Designing a minibinder for fungal peptide-methionine (R)-S-oxide reductase

The target is peptide-methionine (R)-S-oxide reductase from fungi.

Target sequence: MTSYPVQKTPQEWQAILTPEQYRILRLKGTEPPGSGVYDKHYPSKGIYRCAGCDAPLYKASHKFSSGCGWPAYYDCIPGAVERHEDRSHGMVRTEIVCARCGGHLGHVFKGEGFPTPTDERHCVNSISLRFTEDEEEAGEGKKDEEGENKA

Starting binder sequence: MELDDLLIPDGQKEEIELLTEEEKEIIEELAEFGAERGFKVYVNIIFSDEDEDEELIPELAFYRGKKFVFALRLRRKR

Computed backbone of the complex, before any changes:
């Protein structure tokens, strides 16, 4: 069993997550295709963060257009995403989760032939993410936002 | 109402083949009930390995417009 740096009880998670965020991040649900705010979102800079624990997960430069109805990333910030193989019933899928809190992000696929730098597509729920325009790298820590300001 | 019309399109074809006929019938009945009540119903199939046994869990998510309202999960017999 993996121990994550951020651990909360189900009740604690439910206190800070919307019902849809809880269903997806903690209960492994999937948002409808084409419904997510980040599906057709291609900023020139910024960071996609875990909606549960605010850990940085993907840079804007990792995002590409896959046509699949969910945000797609060909890479992630090093160490940010953990993989779990699911070999149920003769099928193989690779779940991806936030390495800091274990929040469900979606799945990673390989060998699809997209014209990107890697052979991978991280297929991620927008509900699992929160985008910020910050470009600061490691060394400054997380960004502090007070009040209800949104980028 | 066809099961294929209810599922989230990408990545769902192979999961449909894993459902029993009983599960498909229950999903279709619940989705029809939801549609009659004004919900848009989306189906997802979740693989759980929390226990030593792998478990396939169909989930129905009910939306009004773009707003998520609730979900139902169908537990397989153990």
């Amino acid at each position: 069993m993996t121990s994550y740096p951020v651990q909360k009880t189900p009740q604690e998670w439910q206190a800070i997550l919307t019902p849809e965020q809880y269903r997806i991040l903690r209960l492994k649900g999937t948002e409808p295709p084409g419904s997510g705010v980040y599906d057709k979102h291609y900023p020139s800079k910024g960071i996609y963060r875990c909606a549960g624990c605010d850990a940085p997960l993907y840079k804007a430069s990792h995002k590409f257009s896959s046509g699949c109805g969910w945000p797609a990333y060909y890479d992630c910030i090093p160490g940010a995403v953990e993989r779990h193989e699911d070999r149920s019933h003769g099928m193989v899928r690779t779940e991806i989760v936030c390495a800091r809190c274990g929040g469900h992000l979606g799945h990673v696929f390989k060998g699809e032939g997209f014209p990107t730098p890697t052979d991978e597509r991280h297929c991620v729920n927008s509900i699992s993410l929160r985008f910020t325009e910050d470009e600061e790298e490691a060394g400054e820590g997380k960004k502090d936002e007070e009040g209800e300001n949104k980028a | 109402m066809e099961l294929d019309d209810l599922l989230i399109p990408d990545g769902q074809k192979e999961e449909i083949e894993l459902l029993t006929e009983e599960e498909k019938e229950i999903i279709e009945e619940l989705a029809e009930f939801g549609a009659e009540r004004g919900f848009k119903v989306y189906v997802n199939i979740i693989f759980s390995d929390e226990d030593e046994d792998e478990e396939l869990i169909p989930e129905l998510a009910f939306y009004r417009g773009k707003k998520f309202v609730f979900a139902l999960r169908l537990r397989r017999k153990r």

All structures and binding effects here are computed predictions, so experiments might show something different.

What happens when the binder's second strand takes the replacement A to Q at position 61?

Result: The variant is predicted to bind far worse than the start. The small alanine only grazes target R23, and with glutamine the binder cannot be placed reliably. There may be too little room for a longer side chain.

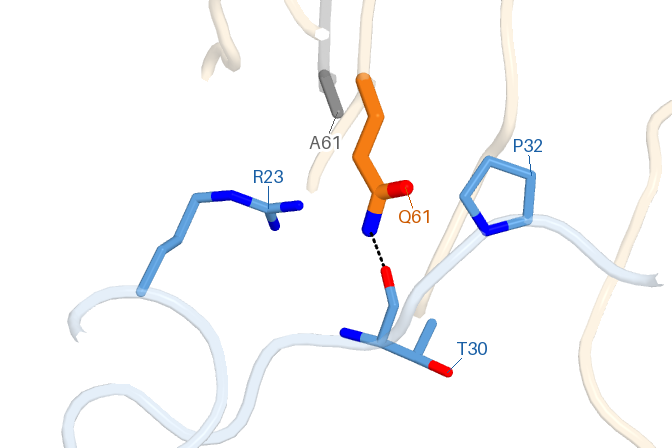
A to Q at position 61 is shown with target R23, T30 and P32, with the old side chain gray, the new one orange and target residues blue. These views use one predicted model apiece and draw its polar contacts as dashes; a bond that most other predictions lack is treated as absent in the text.

How does Y to F at position 42, in the first strand, fare?

Result: Predicted binding is essentially unchanged, and tyrosine stays. Either ring rests against target P32, so the hydroxyl seems dispensable in this setting.

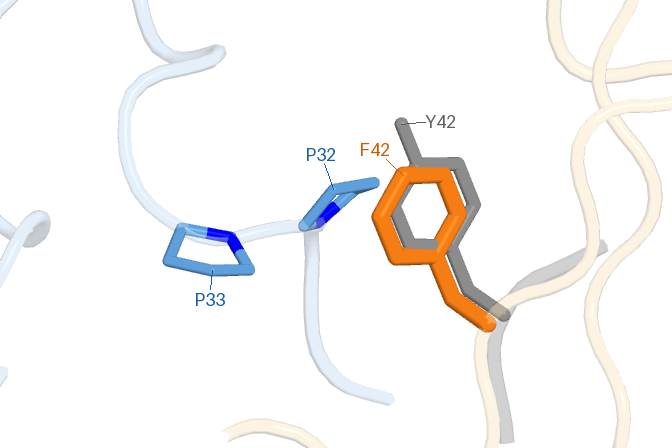
Y to F at position 42 is shown with target P32 and P33.

What does F to L at position 47, in a loop, do?

Result: It is expected to make little difference and is not adopted. Phenylalanine lies against target D86, S88 and R93. The smaller leucine gives up S88 but keeps the others, which apparently suffices.

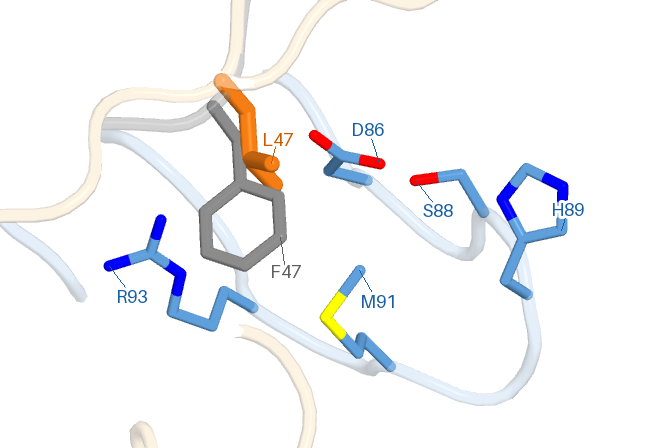
F to L at position 47 is shown with target D86, S88, H89, M91 and R93.

What about D to E at position 10, in the first helix?

Result: This is predicted to improve binding, and the variant becomes the best design so far. Aspartate touches target W70, whereas the longer glutamate has no lasting partner. Elsewhere, binder E55 gains packing and a hydrogen bond with target S88, so the benefit may be indirect.

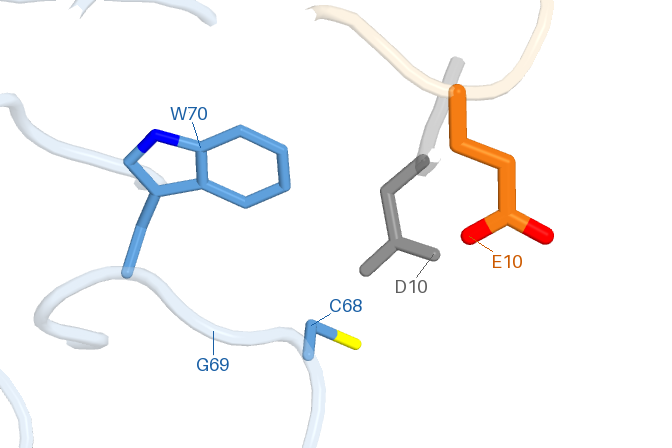
D to E at position 10 is shown with target C68, G69 and W70.

With binder E10 in place, how does Y to F at position 42 fare?

Result: Now it is expected to hurt. Phenylalanine extends the ring's contact from target P32 to E31 and P33, but binder E55 loses its hold on target S88. The same replacement can evidently behave differently in a new background.

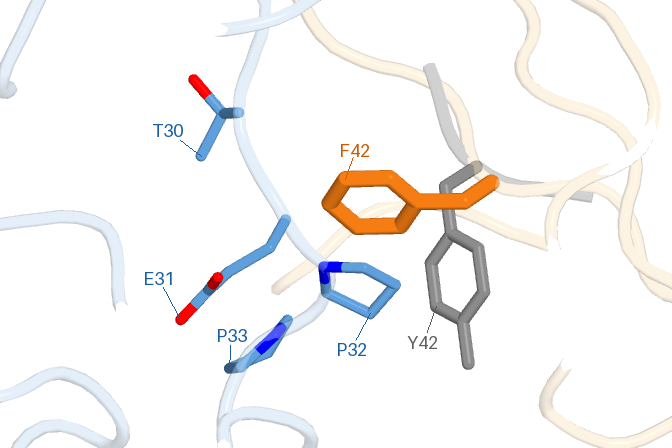
Y to F at position 42 is shown with target T30, E31, P32 and P33.

What follows from G to D at position 11, in the first helix?

Result: The variant is predicted to bind worse. Glycine has no stable contact, while aspartate forms a salt bridge with target R93. However, binder I8 leaves target T30 and binder E55 leaves target S88, losses that may outweigh the new charge pair.

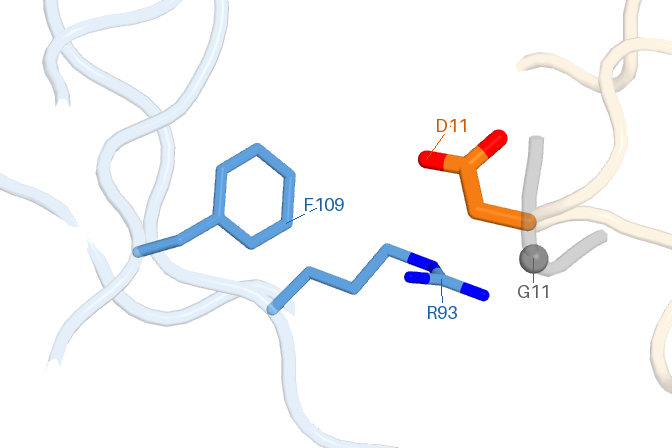
G to D at position 11 is shown with target R93 and F109.

What if Y to F at position 42 joins two third-strand replacements, K to E at position 67 and A to S at position 71?

Result: Together they are predicted to impair binding. As before, position 42 meets target P32, position 67 has no lasting partner and position 71 brushes target R23. The contacts do not explain the decline.

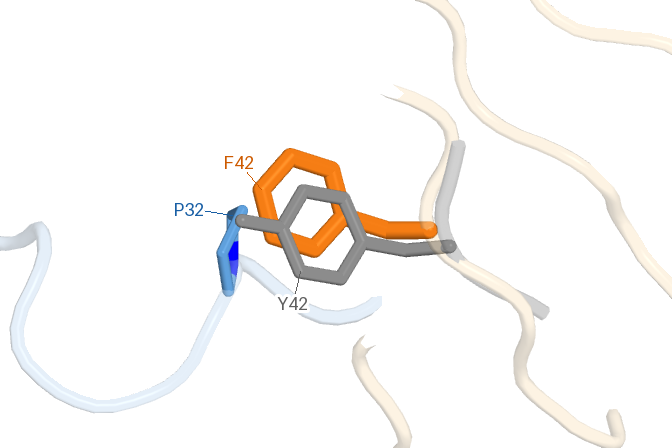
Y to F at position 42 is shown with target P32.

How do the loop replacements I to N at position 8, P to Y at position 9 and D to P at position 49 fare together?

Result: The set is expected to hurt. Position 8 trades packing against target T30 and P32 for hydrogen bonds to the backbone of T30 and E31. At position 9, proline skims target T30 and W70, while tyrosine leans on W70 and hydrogen-bonds to H107. Position 49 sheds a negative charge near acidic target D86. Despite these apparent gains, target S88 loses its packing with binder F47 and its hydrogen bond with binder E55. No single replacement can be blamed.

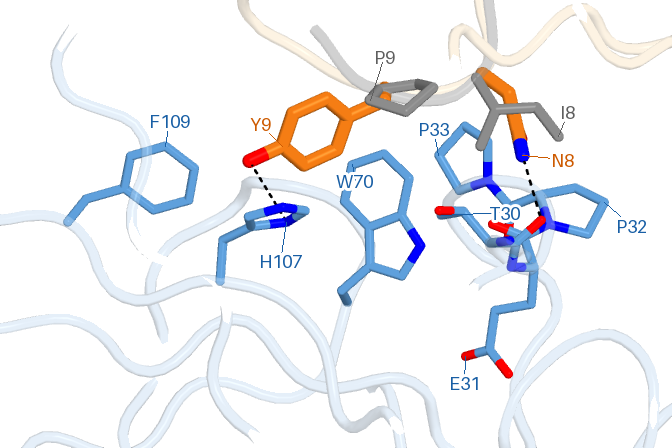
I to N at position 8 and P to Y at position 9 are shown with target T30, E31, P32, P33, W70, H107 and F109.

What does I to S at position 8 do alone?

Result: It is predicted to impair binding. Isoleucine rests against target T30 and P32, whereas serine only grazes T30 and W70. Binder F47 picks up target H89, but binder E55 parts from target S88. A larger nonpolar side chain probably suits this threonine and proline surface better.

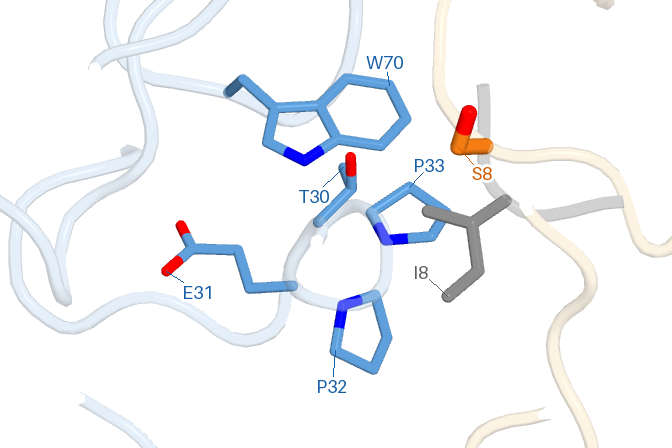
I to S at position 8 is shown with target T30, E31, P32, P33 and W70.

What about E to V at position 14, in the first helix?

Result: This variant is predicted to bind worse. Valine makes nonpolar contact with target M91, which glutamate hardly reaches, but the hydrogen bond from binder E55 to target S88 disappears. Valine's low preference for helices may also contribute.

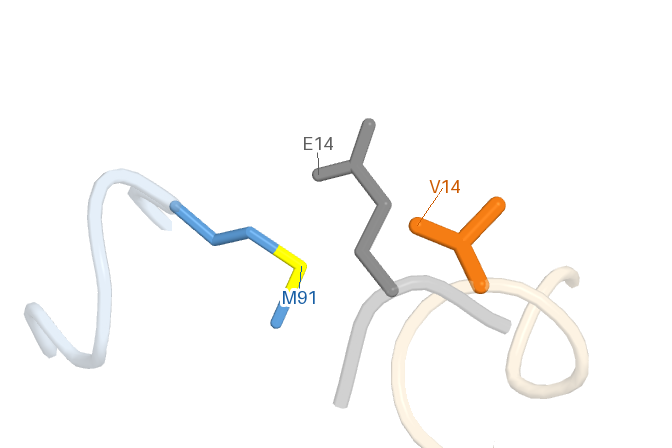
E to V at position 14 is shown with target M91.

What happens with L to Y at position 18, E to L at position 55 and R to L at position 73?

Result: The combination is expected to hurt. In the first helix, position 18 still meets target H89 and M91. On the strands, leucine cannot supply the side-chain hydrogen bonds from position 55 to target S88 or from position 73 to the backbone of target L27, and packing fades at both sites. Binder I8 also leaves target T30, although binder F47 and E54 reach target R87 and S88, respectively. The missing hydrogen bonds are a plausible cause, but the replacements are not tested separately.

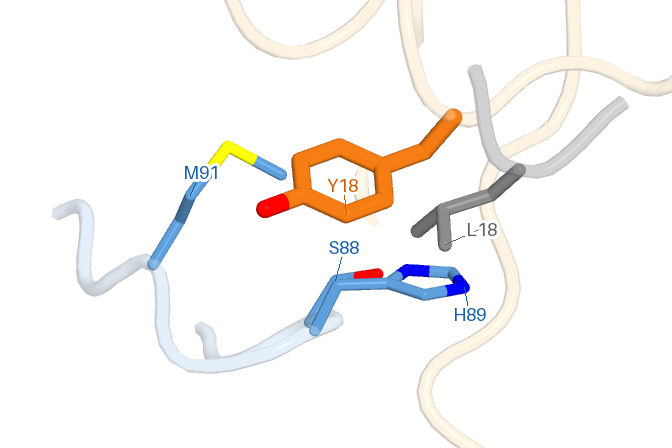
L to Y at position 18 is shown with target S88, H89 and M91.

How does a variant with E to D at position 15, I to W at position 46 and L to Y at position 56 fare?

Result: It is predicted to bind far worse, with no dependable placement on the target. Beforehand, helix position 15 touches target M91 and forms a salt bridge with R93, loop position 46 lies against target K28, and strand position 56 grazes target S88. The bulky rings may fit poorly, though no new contacts are available to check this.

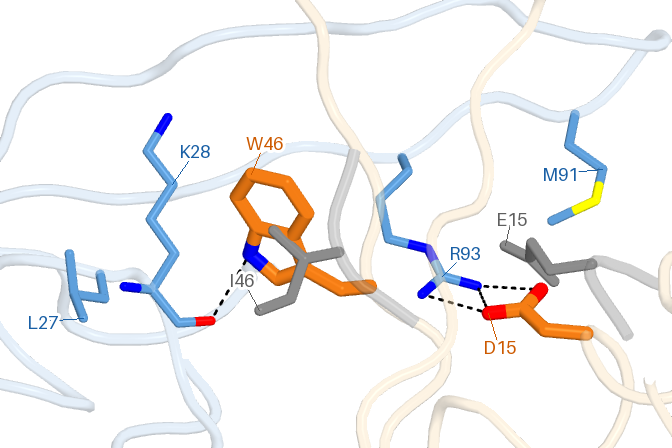
I to W at position 46 and E to D at position 15 are shown with target L27, K28, M91 and R93.

What does A to Y at position 61 do?

Result: It is predicted to impair binding severely. Alanine sits lightly against target R23, and tyrosine yields no trustworthy complex. Since a flexible amide and an aromatic ring both fare badly here, size is the likely problem.

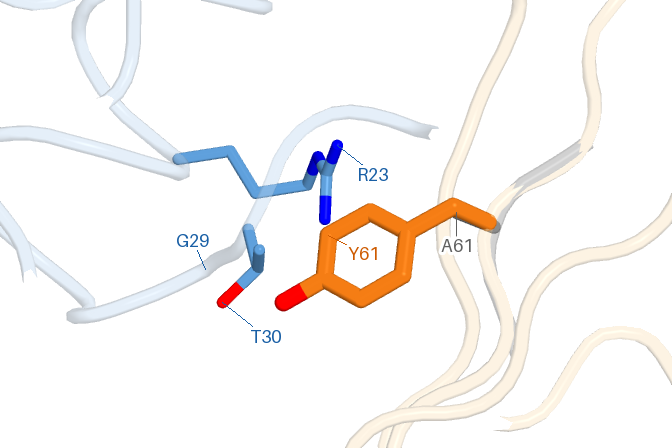
A to Y at position 61 is shown in an overlay with target R23, G29 and T30.

What if G to D at position 11 comes with S to D at position 48 and P to A at position 58?

Result: The variant is predicted to bind better, and all three replacements enter the best design so far. None of the old residues has a stable target contact. Now the binder shifts, its D11 meets target F109, and its loop residue D48 forms a salt bridge with target K28, despite lying near acidic E95. Binder A58, in the second strand, still has no partner. Binder P9 gains packing with target W70, and binder N44 with target T30, also bonding to its backbone. Binder I8, I46 and F47 lose target T30, K28 and D86, respectively. Because D11 alone is expected to hurt, the gain seems to need one or both companions.

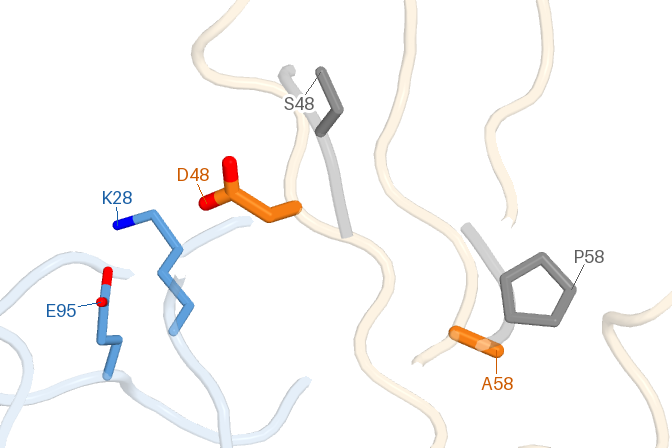
S to D at position 48 and P to A at position 58 are shown with target K28 and E95.

What follows from E to Q at position 59, in the second strand?

Result: It is expected to help and is carried forward. The salt bridge with target R23 becomes a hydrogen bond, packing there remains, and the bond to the target backbone moves from T30 to L27. Binder R73 loses its own bond to that L27, while binder P9 and Q12 engage target T30 and binder N44 bonds to target R23. An amide both donates and accepts hydrogen bonds, which may suit this network better than a charge.

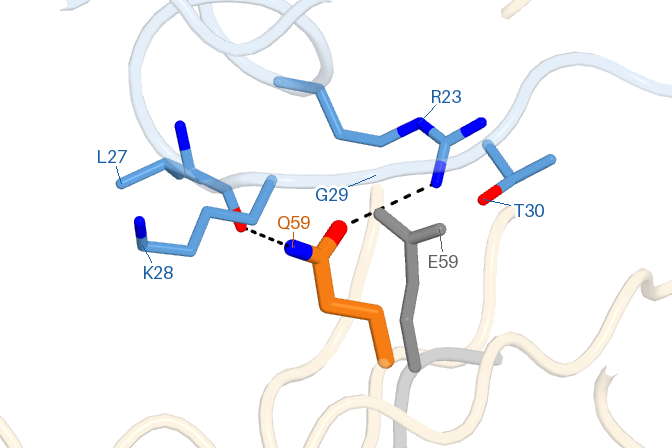
E to Q at position 59 is shown with target R23, L27, K28, G29 and T30.

What about Q to F at position 59?

Result: This variant is predicted to bind far worse. The ring lies against target P19, Y22, R23 and L27, with the binder docked differently. Phenylalanine cannot make glutamine's hydrogen bonds, and packing appears to be a poor substitute.

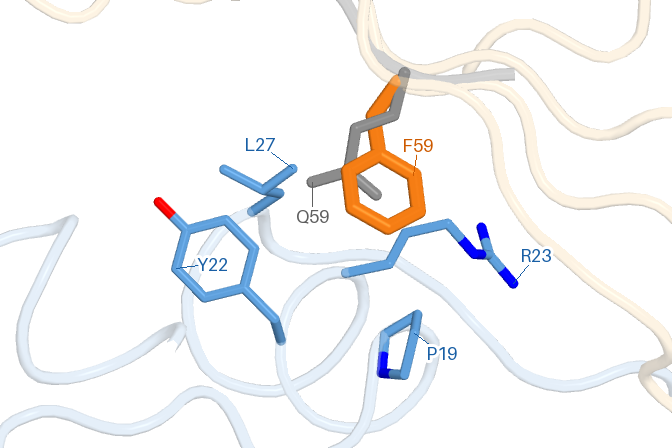
Q to F at position 59 is shown in an overlay with target P19, Y22, R23 and L27.

How does E to D at position 15 fare alone?

Result: Predicted binding stays about level, so glutamate remains. The shorter acid keeps the salt bridge with target R93, while its packing moves from target V92 and R93 to M91, which binder F47 also reaches. Charge seems to matter more than length here.

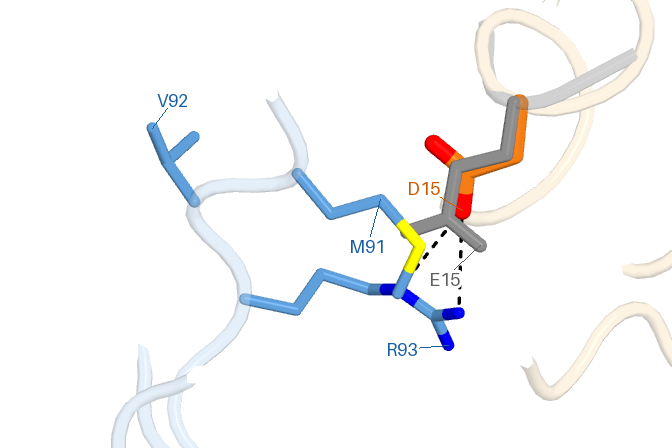
E to D at position 15 is shown with target M91, V92 and R93.

The best design overall is: MELDDLLIPEDQKEEIELLTEEEKEIIEELAEFGAERGFKVYVNIIFDDEDEDEELIAQLAFYRGKKFVFALRLRRKR

It carries D to E at position 10, G to D at position 11, S to D at position 48, P to A at position 58 and E to Q at position 59. It is predicted to bind far better than the start, with a confidently modelled interface.

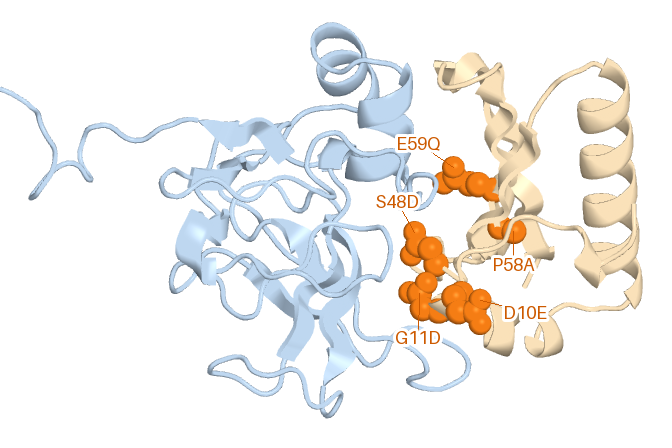
The final complex is shown with the target pale blue, the binder pale orange and side chains that differ from the start as orange spheres.

The predictions favor a polar network around target R23, L27 and T30, supplied by the amides of binder N44 and Q59, with a small alanine at position 61. Nearby, aromatic binder residues Y42, Y63 and F68 cover target P19, E20, R23 and P32. They also favor an acid at position 15 facing target R93. In the final model, binder L18, F47 and E55 gather around target H89, binder P9 and D11 meet target W70 and F109, respectively, and binder I46 and D48 lie against target K28. Binder D11, D48 and A58 are supported only as a set.

The predictions argue against bulk at position 61, phenylalanine at 59, serine at 8 and valine at 14. They favor judging each replacement across the whole interface, since an attractive new contact often comes with losses elsewhere.